# Antibody Fv variants against a Campylobacter DUF2695 domain-containing protein

Target sequence: MPELGDKFMQLFEILDAQLHEHGCDHSLKLTEQILVNLGVKDVLSVLAWLEEQGGYCDCEVMLNVEQKFEYLD

Starting Fv: VH: EVQLVESGGGLVQPGGSLRLSCAASGFTISDNSIHWVRQAPGQGLEWVAYIYAGNGRTSYADSVKGRFTISADTSKNTAYLQMNSLRAEDTAVYYCARRISYLSTLGPTFGFAYWGQGTLVTVSS VL: DIQMTQSPSSLSASVGDRVTITCRASQSIRSSLAWYQQKPGKAPKLLIYSASTLQSGVPSRFSGSRSGTDFTLTISSLQPEDFATYYCQQYRSSSPQYTFGQGTKVEIK

Computed backbone of the complex, before any changes:
Amino acid sequence: MPELGDKFMQLFEILDAQLHEHGCDHSLKLTEQILVNLGVKDVLSVLAWLEEQGGYCDCEVMLNVEQKFEYLD
Amino acid sequence: EVQLVESGGGLVQPGGSLRLSCAASGFTISDNSIHWVRQAPGQGLEWVAYIYAGNGRTSYADSVKGRFTISADTSKNTAYLQMNSLRAEDTAVYYCARRISYLSTLGPTFGFAYWGQGTLVTVSS
Amino acid sequence: DIQMTQSPSSLSASVGDRVTITCRASQSIRSSLAWYQQKPGKAPKLLIYSASTLQSGVPSRFSGSRSGTDFTLTISSLQPEDFATYYCQQYRSSSPQYTFGQGTKVEIK
């Protein structure tokens, strides 16, 4: 798991709000853009890890990956 | 300076139609969603509809589905709410509102930070 | 759809009082909740987003918190300009709606 500190939770909040307005185009476009804007250094490594967790597109990141962080709630 | 100005309110009979406009300035609606929120006299806020002008994505409250249509004209930087088959319970002040786009610099904004002053629609026989 | 149950519907308070207003979501919305203030004849004003993040320019006496599906707006020391109606709003993408609570009117005692 990449060491992002609070940036995973920030990713999920921002991604949820963006998906609500924009919908999903079945890519990681919003996720990548958010990670860049959060200042993540190795965005491609994070995207690869998200795919390993079942997040192949923006909506799958919310459906399949966010729930893996629910224990921190 | 970001501004939203609603227009097109007025008195209309039940079953009638009215089109509201939300003219935006200080930002481009093509990169933003525009929402309509209404408030009946003495009542709370009710979300009505939104459009994301960038891809035409819309959603509606159940109370207005099939009767109201939201649209946008990016060349005029204006959103519209076409209201058909109006009922007395549609009487309200209608606000347009905007969420701030995350993408530029300032971090996430998730609520409606910008609102117009509202336009009154009265549906009465 | 997600229902937002806000309580109380009204309250009376004095300047200097601590005021607490609650909203409950009918299902999980995580932290996708905003609070608004509205004065008579005016558009609503955003106070708090993400359940607890204060909007720029909003006084620090306002705060928000979350416990599960329960959300709280607190005014630590009520000021004369805080007599208004307050609304919560959910914006979680699991619902296509942007549902408001029914509002809480804060009146001078």

The site on this DUF2695 domain-containing protein is largely helical and acidic. The starting heavy chain surrounds target E21 and H22, and its CDR-H3 reaches across to I14, Q33 and N37. The light chain meets target D16, H20, E66 and D73.

Binder residues carry H: (heavy) or L: (light), and unprefixed residues belong to the target. Numbering is sequential along each chain. All structures and binding effects here are computed predictions, not laboratory measurements.

## 1. L:R30S, L:S50H and L:P96I

Swapping L:R30S, L:S50H and L:P96I, one in each light-chain CDR, is expected to reduce affinity sharply. L:R30 forms salt bridges with E66 and D73, whereas L:S50 and L:P96 only graze E13 and H20, respectively. The variant cannot be placed reliably on the target. Losing the positive charge is a plausible cause, though no swap is isolated.

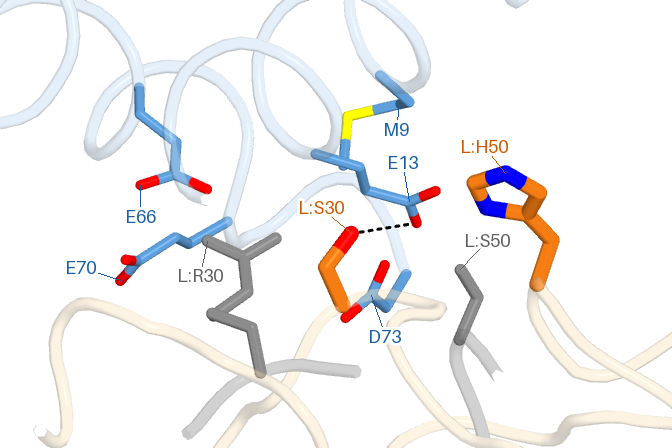
L:R30S and L:S50H near target M9, E13, E66, E70 and D73, with old side chains gray, new ones orange and target residues blue. Dashes in these pictures mark polar contacts in a single prediction; some don't hold up in repeat predictions, and the text doesn't count them.

## 2. H:Y52F, H:R57G and H:P108I

With H:Y52F, H:R57G and H:P108I, computed binding goes down steeply. In CDR-H2, H:Y52 rests against E21 and H22, and H:R57 hydrogen-bonds to the backbone of H20 and E21. In CDR-H3, H:P108 lies against I14. No dependable complex emerges, perhaps because glycine removes the side chain that holds the end of the target helix.

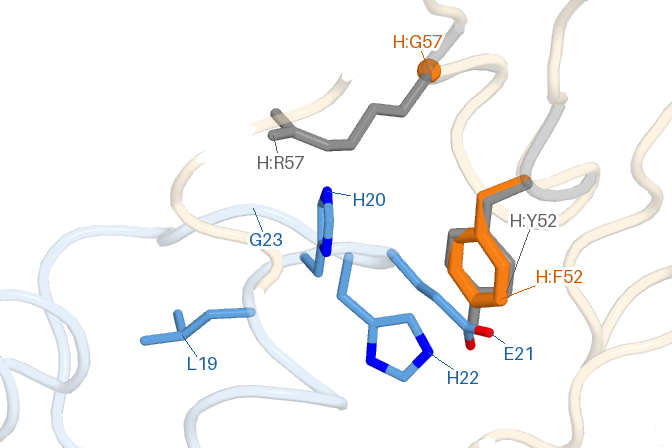
H:R57G and H:Y52F overlaid on the earlier pose, beside target L19 to G23.

## 3. L:S32N

The single CDR-L1 swap L:S32N is expected to reduce affinity greatly. Serine hardly reaches D16, while the longer asparagine hydrogen-bonds to it. Elsewhere, H:Y102 loses its packing against I14. The local gain may disturb the wider fit, but these contacts do not account for so large a drop.

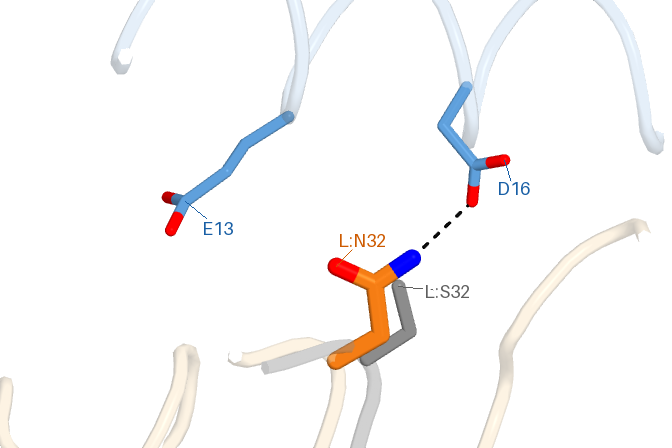
L:S32N beside target E13 and D16.

## 4. H:Y50S, L:S31N and L:Y91R

Combining H:Y50S, L:S31N and L:Y91R sends computed binding far down. H:Y50 in CDR-H2 hydrogen-bonds to the H20 backbone and leans on E21, the L:Y91 backbone in CDR-L3 bonds to H20, and L:S31 in CDR-L1 just brushes E13. The variant's binding mode is uncertain. Removing both aromatic rings may leave H20 and E21 poorly enclosed.

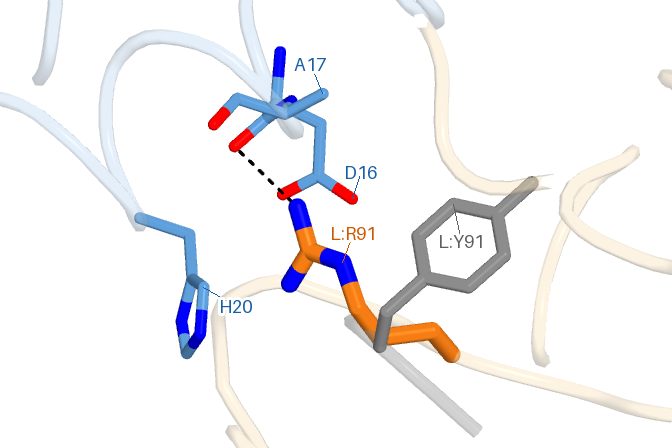
L:Y91R near target D16, A17 and H20.

## 5. H:S33H

H:S33H, in CDR-H1, brings a large fall in computed binding. The serine hydrogen-bonds to E21, and the histidine variant has no trustworthy placement. An imidazole ring is probably too bulky for the space the hydroxyl occupies.

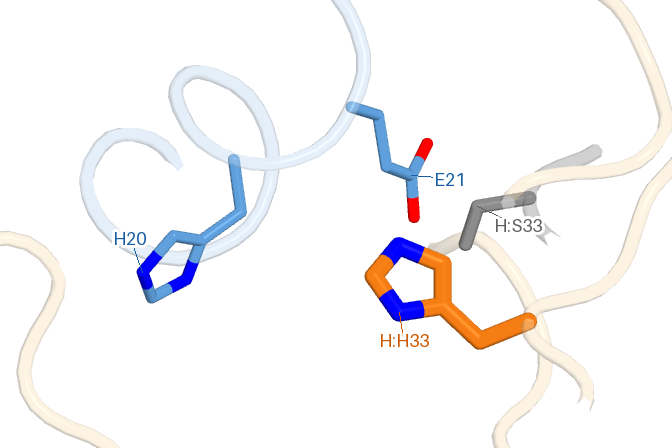
H:S33H beside target H20 and E21.

## 6. L:R92M

In CDR-L3, L:R92M is expected to reduce affinity severely. Arginine lies against D16 and forms salt bridges with D16 and E66, while methionine yields no convincing complex. Since methionine is also long and flexible, the missing charge is the likely cause. The starting Fv remains the best design so far.

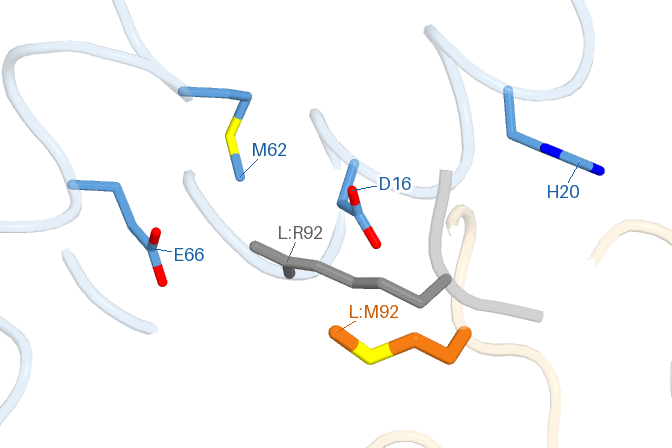
L:R92M among target D16, H20, M62 and E66.

## 7. H:R99H

The CDR-H3 swap H:R99H is expected to enhance affinity. Arginine makes a salt bridge with E21 and a hydrogen bond to the A17 backbone. Histidine gives these up but hydrogen-bonds to E21 and still packs against it, while H:Y50 gains a bond to the E21 backbone. A shorter side chain may let E21 settle better among the heavy-chain loops. This variant becomes the best design so far.

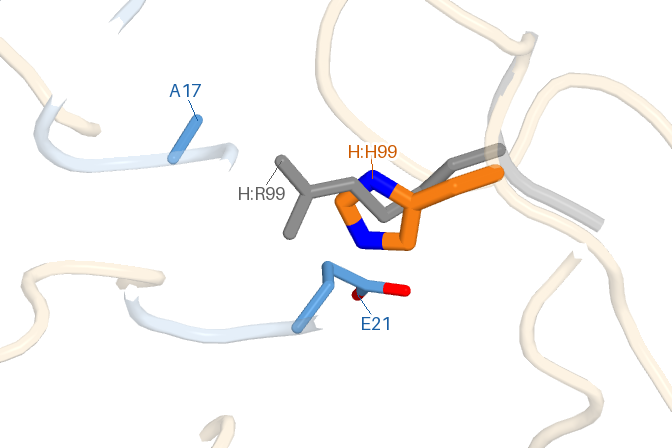
H:R99H beside target A17 and E21.

## 8. H:H99K, H:Y102T and H:S104T

When CDR-H3 takes H:H99K, H:Y102T and H:S104T, computed binding goes down sharply. Beforehand, H:H99 bonds to E21, H:Y102 covers I14, and H:S104 has no lasting contact. The new contacts cannot be read with confidence. Lysine may fit poorly beside E21, or threonine may be too small to replace the tyrosine ring.

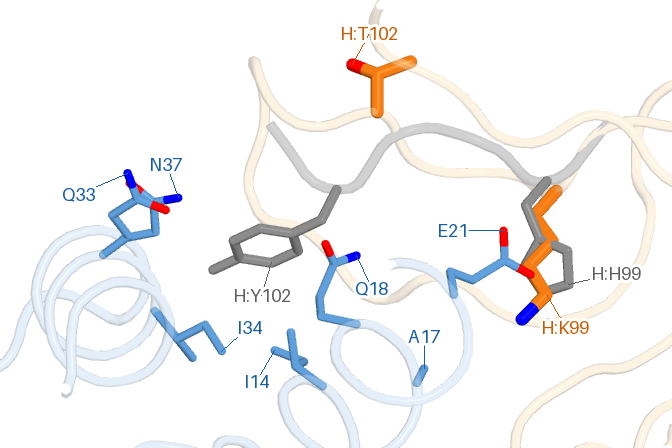
H:Y102T and H:H99K overlaid on the earlier pose, near target I14, A17, Q18, E21 and N37.

## 9. H:H99G, H:S104T and L:S31R

With H:H99G, H:S104T and L:S31R, computed binding goes up. The new residues touch little: H:G99 scarcely meets E21, H:T104 has no steady partner, and L:R31 only grazes E13, as serine does. Neighbouring H:I100, however, now packs against A17 and Q18 and bonds to E21 through its backbone.

Glycine may give the loop room and flexibility to approach the helix, and arginine may suit the acidic surface, but their contributions cannot be separated. All three swaps are carried forward.

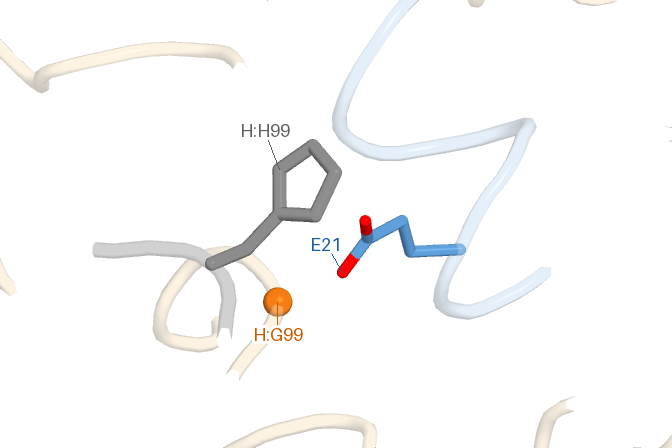
H:H99G beside target E21.

## 10. H:Y50V, H:S101P and L:S50L

Together, H:Y50V, H:S101P and L:S50L are expected to reduce affinity greatly. Each replaced residue makes hydrogen bonds: H:Y50 to the backbone of H20 and E21, the H:S101 backbone in CDR-H3 to Q18, and L:S50 in CDR-L2 to E13. No reliable pose results. Valine and leucine lack hydroxyls, and proline constrains the backbone and removes its NH, so any of them could contribute.

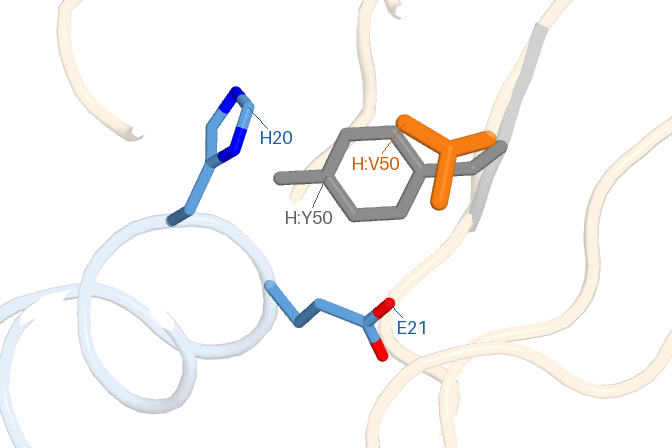
H:Y50V overlaid on the earlier pose, beside target H20 and E21.

## 11. H:S101F, H:L106S and H:F110D

The CDR-H3 swaps H:S101F, H:L106S and H:F110D take computed binding down. Position H:101 loses its bond to Q18, and H:106 its faint touch on N37. H:F110 packs against E13, I14 and A17, whereas aspartate keeps only the A17 packing and puts a negative charge near E13, which probably repels it. H:S33 also loses packing against E21. New packing by L:R31 on E13 and L:Y91 on A17 does not compensate.

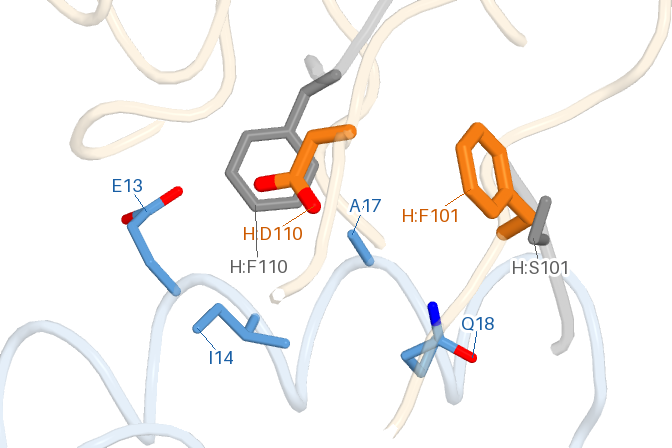
H:F110D and H:S101F near target E13, I14, A17 and Q18.

## 12. H:G99R, H:S101D and H:Y102F

The set H:G99R, H:S101D and H:Y102F is expected to reduce affinity. Arginine regains its E21 salt bridge and A17 backbone bond, H:D101 hydrogen-bonds to Q18 and H22, and the ring at H:102 moves from H22 and L30 to I14, I34 and N37. Despite further gains elsewhere, H:I100 loses its packing against A17 and Q18, and H:Y50 its bond to the E21 backbone. These losses undo contacts gained in variants 7 and 9, suggesting that bulk at H:99 costs more than the salt bridge returns.

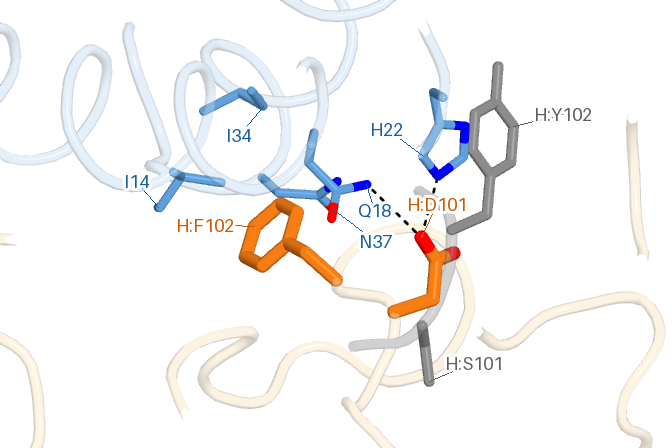
H:Y102F and H:S101D, with the old binder overlaid on the new pose, near target I14, Q18, H22, I34 and N37.

## 13. H:F110G, L:R30K and L:S32N

Together, H:F110G, L:R30K and L:S32N are expected to enhance affinity. Glycine gives up the phenylalanine's packing, but adjacent H:T109 now covers I14. L:K30 keeps the D73 salt bridge and trades packing on E66 and D73 for a bridge to E70, while L:N32 hydrogen-bonds to D16. H:S33 and H:R57 gain bonds to the backbone of E21 and L19, respectively, though H:H35 loses its bond to E21.

L:S32N alone lowers computed binding sharply in variant 3, so either its effect depends on context or the other swaps outweigh it. This variant is now the best design so far.

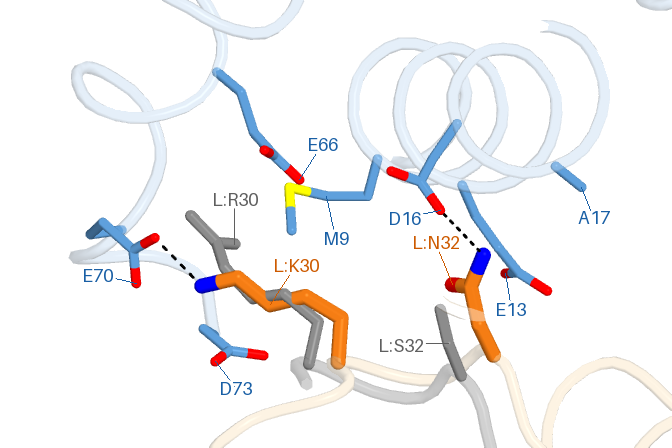
L:R30K and L:S32N near target E13, D16, E66, E70 and D73.

## 14. H:G99Y, H:L103V and L:S95N

After H:G99Y, H:L103V and L:S95N, computed binding goes down steeply. Tyrosine packs against E21, but H:S33 and H:Y50 lose their bonds to that residue's backbone, again suggesting crowding. In CDR-H3, H:L103 spans K29, L30 and Q33, while the shorter valine reaches only L30. In CDR-L3, position L:95 loses its backbone bond to H20.

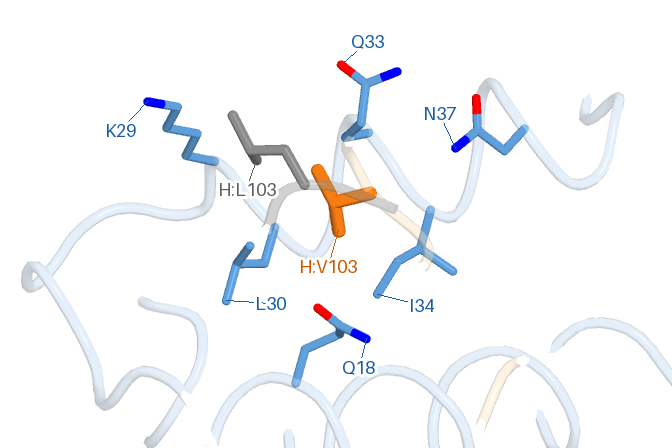
H:L103V near target K29, L30 and Q33.

## 15. H:T105V

H:T105V leaves computed binding essentially unchanged. This CDR-H3 threonine just skims N37, and the similarly sized valine skims Q33 and N37, so the hydroxyl appears to matter little. The swap is not kept.

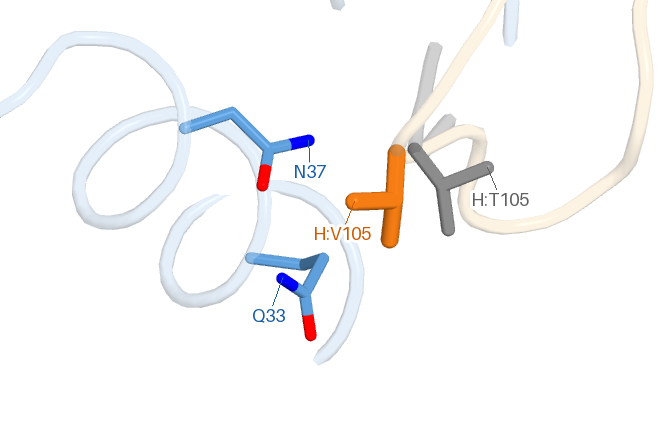
H:T105V beside target Q33 and N37.

## The final design and what the target wants

Variant 13 is the overall best, with computed binding far above the start. It carries H:R99G, H:S104T, H:F110G, L:R30K, L:S31R and L:S32N.

Final Fv: VH: EVQLVESGGGLVQPGGSLRLSCAASGFTISDNSIHWVRQAPGQGLEWVAYIYAGNGRTSYADSVKGRFTISADTSKNTAYLQMNSLRAEDTAVYYCARGISYLTTLGPTGGFAYWGQGTLVTVSS VL: DIQMTQSPSSLSASVGDRVTITCRASQSIKRNLAWYQQKPGKAPKLLIYSASTLQSGVPSRFSGSRSGTDFTLTISSLQPEDFATYYCQQYRSSSPQYTFGQGTKVEIK

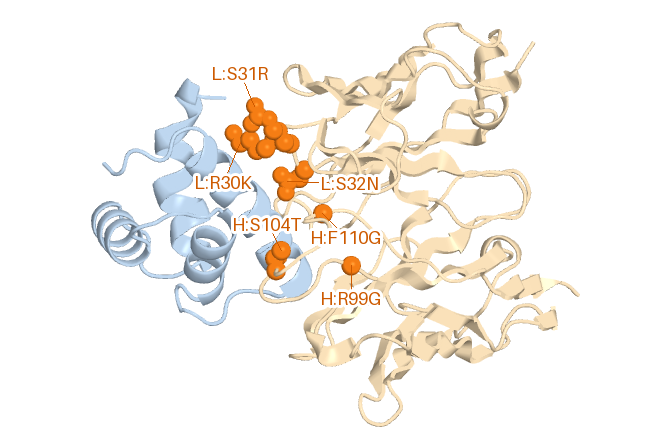
The final complex, with the target pale blue, the binder pale orange and side chains that differ from the start as orange spheres.

The predictions favor a close hydrogen-bonding network around target H20, E21 and H22. It uses a small hydroxyl at H:S33, tyrosines at H:Y50, H:Y52 and L:Y98, and the long reach of H:R57. A compact residue at H:99 seems to help, with glycine leaving H:I100 room to meet the helix. H:Y102 and H:L103 supply large side chains for packing around L30.

On the light chain, they favor positive charge facing the acidic patch, most clearly L:R92 against D16 and E66, along with L:K30 and framework L:R66 near D73.

They disfavor bulk at H:33 and a neutral replacement for L:R92. Less certainly, since these swaps come only in combinations, they also disfavor tyrosine at H:99, shrinking H:Y50 or H:R57, and an acidic side chain at H:110 beside E13.